Scientist: The target is 1-acyl-sn-glycerol-3-phosphate acyltransferase from Syntrophomonadaceae.

Its sequence is: MFYRLAWLIMRLFFTLLGLKIEGTDKLPAKGAAIIVSNHVSNWDPIVVGIAFKRPVYFMAKAELFQNKLGRAFFTALNAFPVKRGSADRGAIRKAISILEEGKVLGIFPEGTRNKTGASMEAQNGAAMLALKTGAPVIPVACIGTKSLLPWGWKKPLVLRVGNPIYLEEFKGQKINSALLNQVSERIMQEIEALLSK

The starting minibinder is: MSEFEKMMIEKYLSRMPAERIQDVLETLQELLEVLEEMYAAAGGKSKFLKDLIKFTKDVIKLVKKILKKKIPEEAAEKHHN

In silico complex, binder last:
């Protein structure tokens, strides 16, 4: 109930702001999937979530869950907390459980937001989860969300969905730093291609 | 819904392509379904939900009118451009 209501309200809001969504049919209708998106605004998880009819789960900073209103709001949007600066085994276990249930997980690796920095492992976290669970990776580009209200000459507000990346070619390979970097680079290359269209 | 609200909604939406207006309509129709479910769950007694449902229905009616006008206009422009 609450997710569907929040989804509808946010979908209406962003559609009225001029959000253009391209390629939503590229998310498989069933089965686990990992959405990986650039991250330039706090709005990006919401914009990605409303782009698809399938519910999207995402990790959010544990600080957002400290008070009752924040906890209720982000939990209703399928967010779960992750502690910054350390390996959060609980958050990783939750992410794997979501994917094993055939659900959709959204990951927003360190982007160009600023130099406060996500952990170095955030870039490889999506690759690890994809390799470990076998879930396809759906690259997504969020454009214009940093300036939510277009200013002066109207900046386009666009979300682009890329073709699924299936990692079957890596089946049976040892998951090491080299493989994680290789998969992460491929994911980021696809996102960059969507950003430049 | 006031005439000022109707005018503002109509002016804003008329700038959009028909596809976006259609997305707005479908989203509003689904929102209405959720609001009606909430109203029934509250025992049919919430004045706030009753007023919100009425407003949502009014907006849907207006959006349908706008979309009905918009589709022929876009088809004509495409044909004669």
């Amino acid at each position: 109930m609450f997710y569907r209501l929040a989804w509808l309200i946010m979908r209406l809001f962003f559609t009225l702001l001029g959000l253009k969504i391209e390629g939503t049919d590229k998310l498989p209708a069933k089965g686990a999937a990992i959405i990986v998106s650039n991250h330039v605004s706090n709005w990006d998880p919401i914009v990605v979530g409303i782009a698809f009819k399938r519910p999207v789960y995402f990790m959010a900073k544990a600080e957002l869950f400290q008070n009752k209103l924040g906890r209720a709001f982000f939990t209703a949007l399928n967010a779960f907390p992750v502690k910054r600066g350390s390996a959060d085994r609980g958050a990783i276990r939750k992410a794997i459980s979501i994917l094993e249930e055939g659900k959709v997980l959204g990951i927003f690796p360190e982007g160009t937001r600023n130099k406060t920095g996500a952990s170095m492992e955030a870039q490889n976290g999506a690759a690890m989860l994809a390799l470990k669970t076998g879930a396809p990776v759906i690259p997504v580009a969020c454009i214009g969300t940093k300036s939510l209200l277009p200013w002066g000459w109207k900046k386009p507000l666009v979300l682009r969905v890329g073709n699924p990346i299936y990692l079957e070619e890596f089946k049976g390979q040892k998951i090491n730093s080299a493989l994680l970097n290789q998969v992460s680079e491929r994911i980021m290359q696809e996102i960059e291609a969507l950003l430049s269209k | 819904m006031s005439e000022f609200e109707k005018m503002m909604i109509e002016k804003y939406l008329s700038r959009m392509p028909a596809e976006r207006i259609q997305d707005v309509l479908e989203t509003l129709q689904e929102l209405l379904e959720v609001l009606e479910e909430m109203y029934a769950a509250a025992g049919g007694k919430s004045k706030f939900l009753k007023d919100l449902i009425k407003f949502t229905k009014d907006v849907i009616k207006l959006v349908k009118k706008i979309l009905k006008k918009k589709i022929p206009e876009e088809a004509a422009e495409k044909h004669h451009n």

All structures and outcomes here are model predictions, so experiments might show otherwise.

The first design gives the binder tyrosine in place of Glu30 and phenylalanine in place of Glu37. Is it likely to gain or lose affinity?

Colleague: It is predicted to lose a great deal, so the starting design remains the incumbent. Both glutamates form salt bridges with target Arg4, and Glu30 also rests against target Leu8. The variant cannot be placed reliably on the target. Removing the negative charges beside Arg4 is a plausible cause, though neither swap is tested alone.

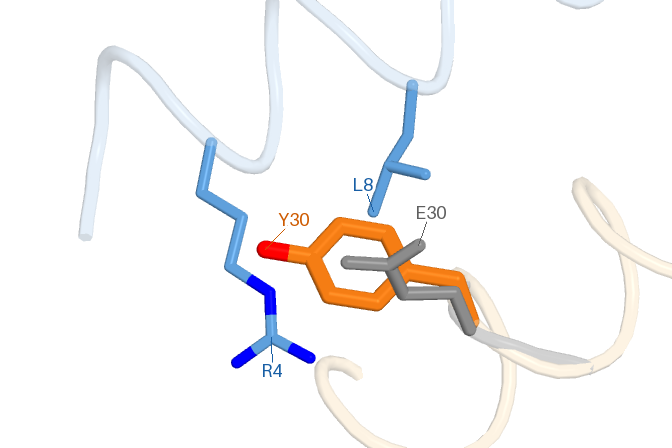
Tyrosine (orange) in place of Glu30 (gray), overlaid on the earlier design's pose, with target Arg4 and Leu8 in blue. The close-ups each come from a single predicted structure, whose polar contacts are dashed; the text goes by what most predictions agree on, which may be fewer bonds.

Scientist: Phenylalanine in place of Leu13, with glutamate in place of Val34, would impair recognition of the target. True?

Colleague: True, recognition is predicted to suffer, and both swaps are dropped. Phe13 settles against target Leu16, which Leu13 only grazes. However, Val34 lies against target Arg4, Leu5 and Leu8, and Glu34 loses the Leu5 contact. A charge may be unwelcome beside those leucines.

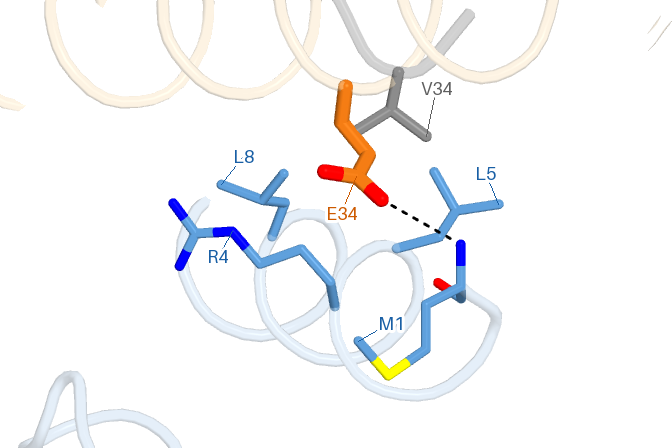
Glutamate in place of Val34, with target Met1, Arg4, Leu5 and Leu8.

Scientist: Might a design with asparagine in place of Arg20, glutamate in place of Lys69 and isoleucine in place of Ala76 bind more poorly?

Colleague: No, it is expected to bind better and becomes the incumbent. In the binder's second helix, Arg20 touches target Thr15 and hydrogen-bonds to the backbone of Gly18. Asn20 bonds to the Thr15 backbone instead, and binder Val24 gains contact with target Leu12. The shorter side chain may help the helix settle. The other swaps, in the third helix, make no lasting target contact, so Asn20 is the likeliest contributor, though it is not isolated.

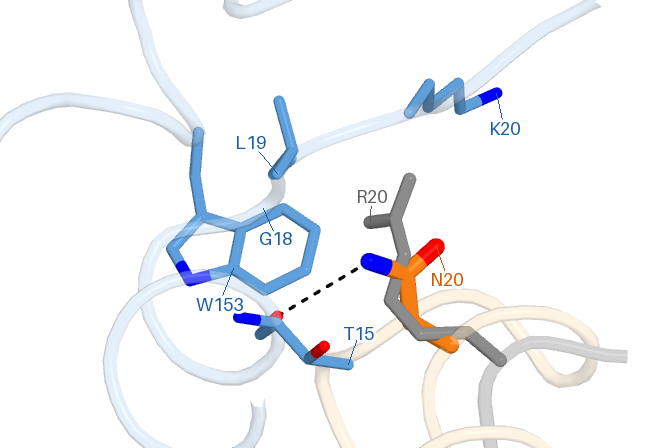
Asparagine in place of Arg20, with target Thr15, Gly18 and Leu19.

Scientist: Does binding get worse or better with glutamate in place of Asp23, methionine in place of Glu30 and leucine in place of Glu37?

Colleague: Much worse, by prediction, so the incumbent stays. Its Asp23 pairs with target Arg11, its Glu30 with target Arg4 and Lys53, and its Glu37 with Arg4. No dependable arrangement emerges for the variant. Methionine and leucine cannot form salt bridges, which again suggests that the acids at 30 and 37 matter.

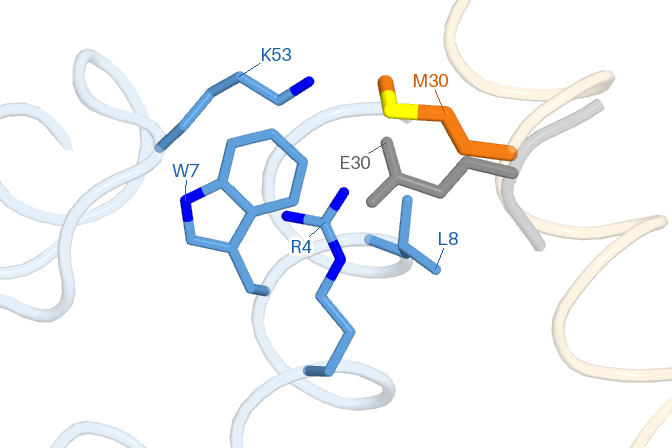
Methionine in place of Glu30, with target Arg4, Trp7, Leu8 and Lys53.

Scientist: True or false: with leucine in place of Met16, the design no longer binds as well as the incumbent.

Colleague: False; predicted binding improves, and the swap is kept. In a binder loop, Met16 touches target Leu16 and Trp153. The new leucine retains only target Leu16, while binder Asn20 now nestles against target Thr15. A compact, less flexible hydrophobic side chain may seat this region better.

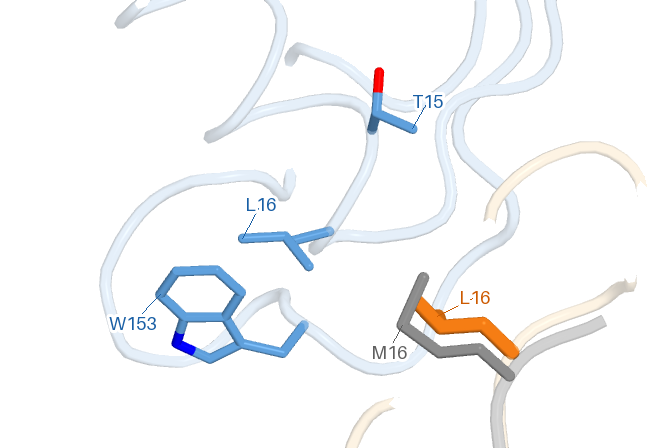
Leucine in place of Met16, with target Thr15, Leu16 and Trp153.

Scientist: If the binder takes glutamate in place of Met38, is the complex more or less stable?

Colleague: Less stable in the model, so Met38 stays. Either residue, on the second helix, only brushes target Met1, and the contacts don't explain the loss.

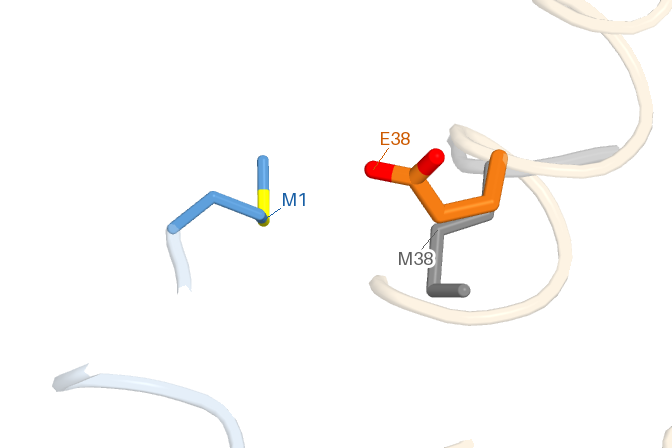
Glutamate in place of Met38, with target Met1.

Scientist: Assess whether glutamine in place of Asn20, with tyrosine in place of Val34, is likely to raise or lower affinity.

Colleague: Predicted affinity falls sharply, and neither swap is kept. The incumbent's Asn20 hydrogen-bonds to the backbone of target Thr15 and Leu19, and its Val34 sits against target Arg4 and Leu8. The variant's placement is uncertain. Glutamine may be too long for those bonds, or tyrosine too bulky for the valine's space.

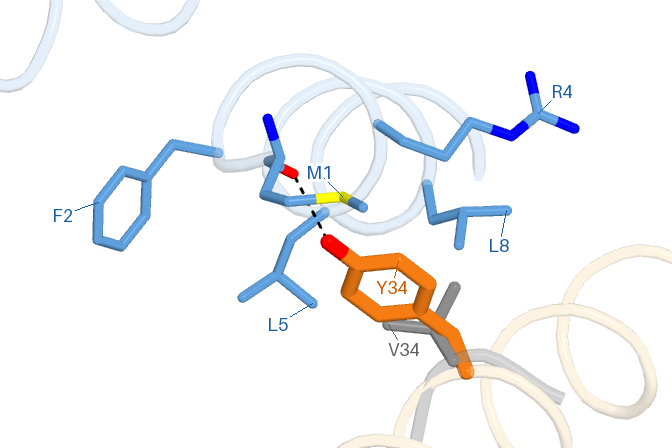
Tyrosine in place of Val34, with target Arg4, Leu5 and Leu8.

Scientist: Glutamine in place of Glu33 would impair recognition. True?

Colleague: Not true; predicted recognition holds about steady, and the incumbent stays. Here Glu33 only skims target Arg4, and Gln33 has no persistent contact, so there seems little to lose.

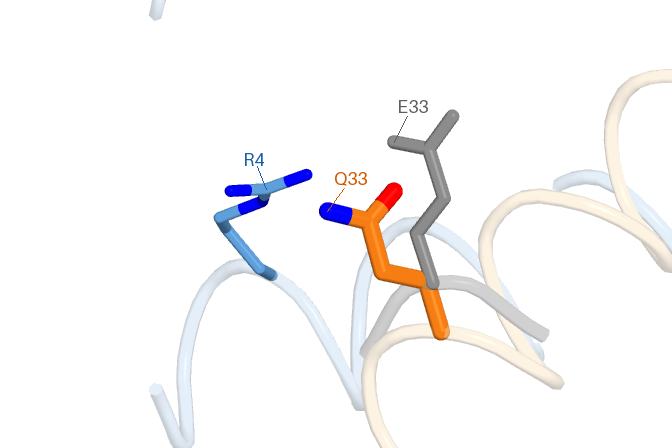
Glutamine in place of Glu33, with target Arg4.

Scientist: Might lysine in place of Glu19, serine in place of Asn20 and glutamine in place of Glu30 make binding poorer?

Colleague: Yes, far poorer binding is expected, and all are discarded. With no trustworthy bound structure, the reasons are guesses. Glu19 lies at the edge of target Lys20, which could repel a lysine. Serine may not reach the target backbone as Asn20 does, and glutamine cannot keep Glu30's salt bridge to target Lys53.

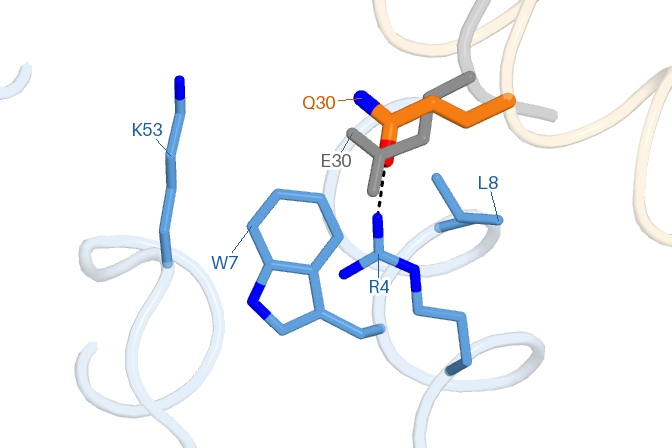
Glutamine in place of Glu30, with target Arg4, Leu8 and Lys53.

Scientist: Can you tell me whether binding gets worse or better with isoleucine in place of Tyr12, proline in place of Asn20 and glutamate in place of Val34?

Colleague: The prediction is far worse, leaving the incumbent unchanged. Tyr12, in the first helix, leans on target Leu16 and hydrogen-bonds to its backbone. The variant finds no convincing fit. Neither isoleucine nor proline has a side chain that can hydrogen-bond, and Glu34 again brings charge near target Leu8, so any of them could contribute.

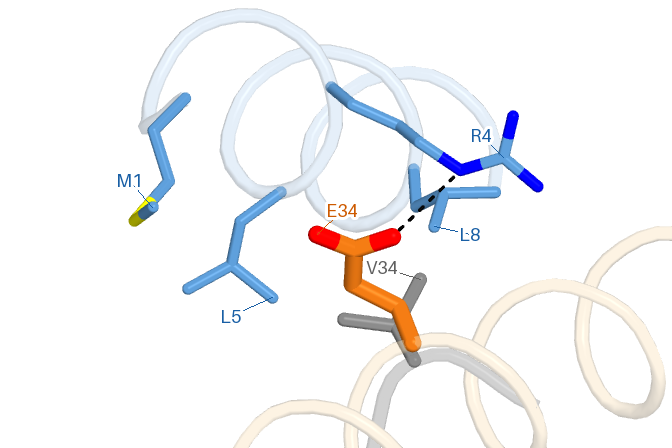
Glutamate in place of Val34, with target Arg4, Leu5 and Leu8.

Scientist: True or false: with tyrosine in place of Glu19 and valine in place of Asp23, the design binds less well than the incumbent.

Colleague: False; it is predicted to bind better and takes over as incumbent. Where Glu19 hardly reaches target Lys20, Tyr19 lies against it and hydrogen-bonds to the backbone of target Ile21. Val23 gives up the aspartate's salt bridge to target Arg11 and hydrogen bond to target Thr15, but still touches Thr15. The tyrosine's gains may outweigh those losses, or valine may itself suit the spot.

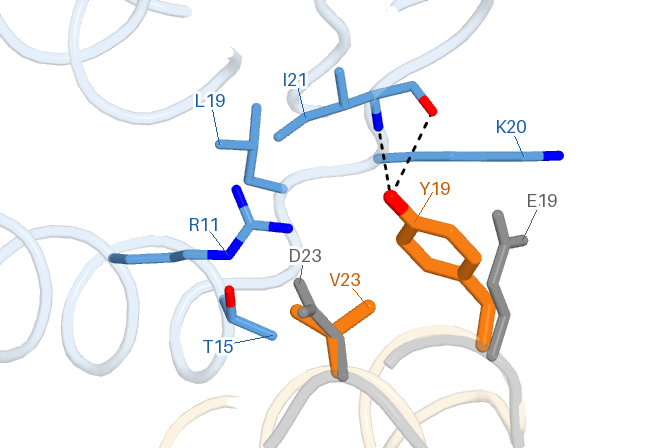
Valine in place of Asp23 and tyrosine in place of Glu19, with target Arg11, Thr15, Lys20 and Ile21.

Scientist: With valine in place of Thr27, would the complex be more or less stable?

Colleague: About equally stable, as computed, so Thr27 stays. The two side chains are similar in shape, and both fit against target Leu8, Arg11 and Leu12, suggesting the hydroxyl is dispensable. Binder Leu28 loses contact with target Leu12 at no evident net cost.

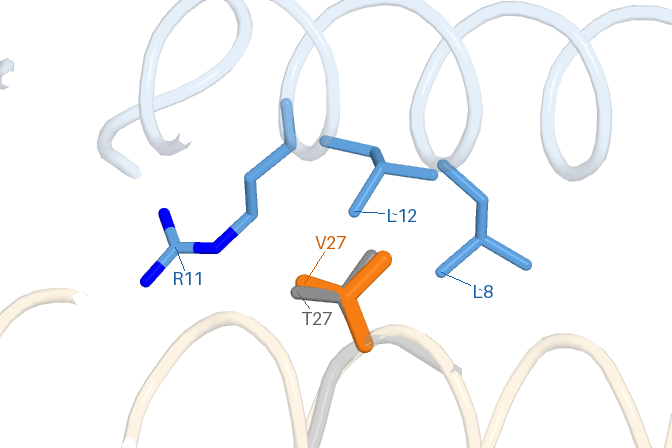
Valine in place of Thr27, with target Leu8, Arg11 and Leu12.

Scientist: Is a binder with valine in place of Leu16, arginine in place of Asn20 and valine in place of Leu31 likely to gain or lose affinity?

Colleague: A large loss is predicted, so the incumbent stands. Binder Leu16 meets the target's own Leu16, and binder Leu31 meets target Leu8. How the variant would sit is unresolved. The valines may fall short of those leucines, and arginine may not reproduce Asn20's bonds to the target backbone.

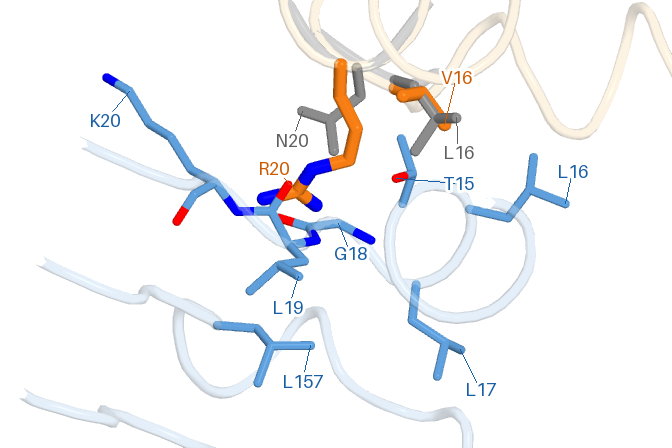
Arginine in place of Asn20 and valine in place of binder Leu16, overlaid on the earlier design's pose, with target Thr15, Leu16, Gly18 and Leu19.

Scientist: Giving the binder glutamine in place of Leu16, phenylalanine in place of Tyr19 and valine in place of Glu33 would impair recognition. True?

Colleague: True, modelled recognition is severely impaired, and none is adopted. Gln16 only grazes target Thr15, Leu16 and Gly18. Phe19, lacking the hydroxyl, loses both the bond to target Ile21 and the contact with target Lys20. Val33 forfeits the salt bridge that Glu33 makes with target Arg4 in this incumbent, and binder Asn20 slips off target Gly18. The swaps' effects can't be separated.

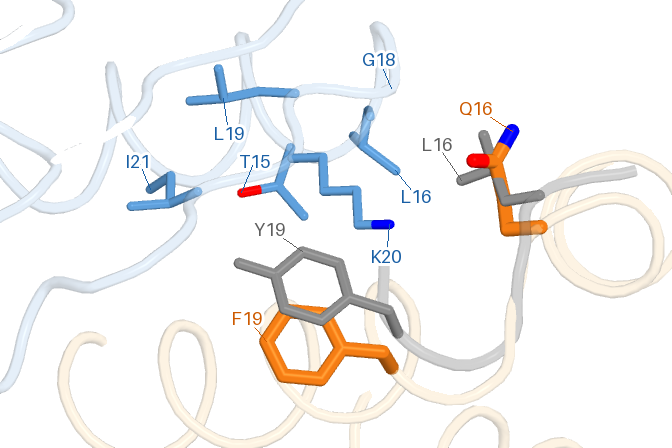
Glutamine in place of binder Leu16 and phenylalanine in place of Tyr19, with target Leu16, Gly18, Lys20 and Ile21.

Scientist: Might proline in place of Leu31 be expected to weaken binding?

Colleague: Yes, much weaker binding is expected, so Leu31 stays. Pro31 still touches target Leu8, but binder Val24, Thr27 and Glu30 lose their contacts with target Leu12, Leu8 and Lys53, respectively. Proline lacks the backbone hydrogen used in helical bonding, so it probably distorts the second helix.

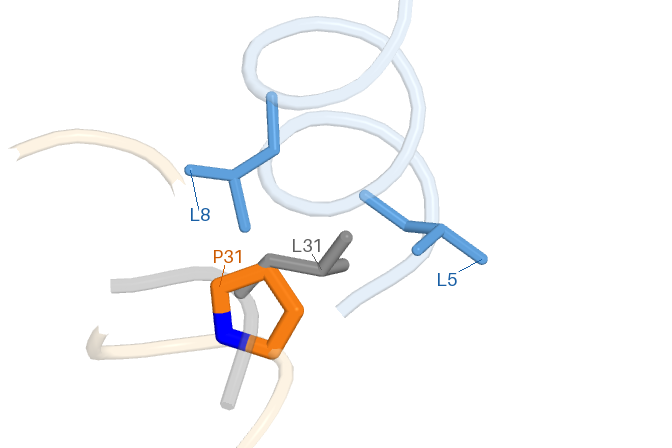
Proline in place of Leu31, with target Leu5 and Leu8.

Scientist: Which design is best overall?

Colleague: The incumbent, which carries Leu16, Tyr19, Asn20, Val23, Glu69 and Ile76. It is predicted to bind far better than the starting design, with a confidently modelled interface.

Its sequence is: MSEFEKMMIEKYLSRLPAYNIQVVLETLQELLEVLEEMYAAAGGKSKFLKDLIKFTKDVIKLVKKILKEKIPEEAIEKHHN

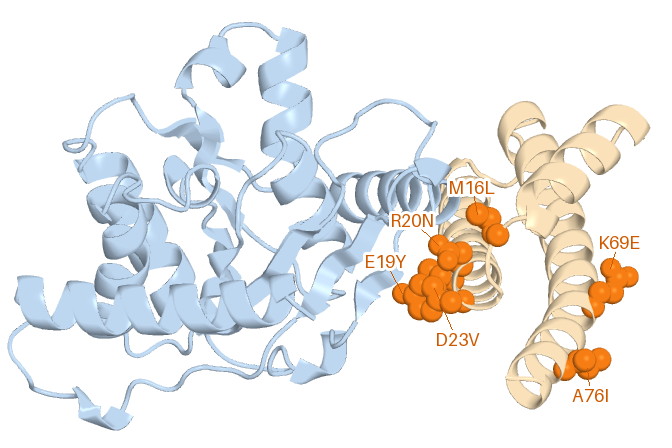
The final complex, with the target pale blue, the binder pale orange and the side chains that differ from the start as orange spheres.

Scientist: What does this target want from a binder?

Colleague: The predictions favor an unbroken second helix with a largely hydrophobic face. Binder Val23, Val24, Thr27, Leu28, Leu31 and Val34 cover the target's helical strip of Leu8, Leu12, Thr15 and Leu16, with valine serving about equally at 27. Binder Tyr12 and a leucine at 16 add to the cover on target Leu16.

At one end, they favor side chains that hydrogen-bond to the target backbone: asparagine at binder position 20 and tyrosine at 19, although each arrives with other swaps. At the other, they favor glutamates at binder positions 30 and 37, facing target Lys53 and Arg4, while 33 tolerates glutamine in the design tested.

They argue against proline at 31 and glutamate at 38. Less certainly, because the evidence comes from combined swaps, they also disfavor charge or bulk at 34, replacing Asn20, and removing the acids at 30 and 37.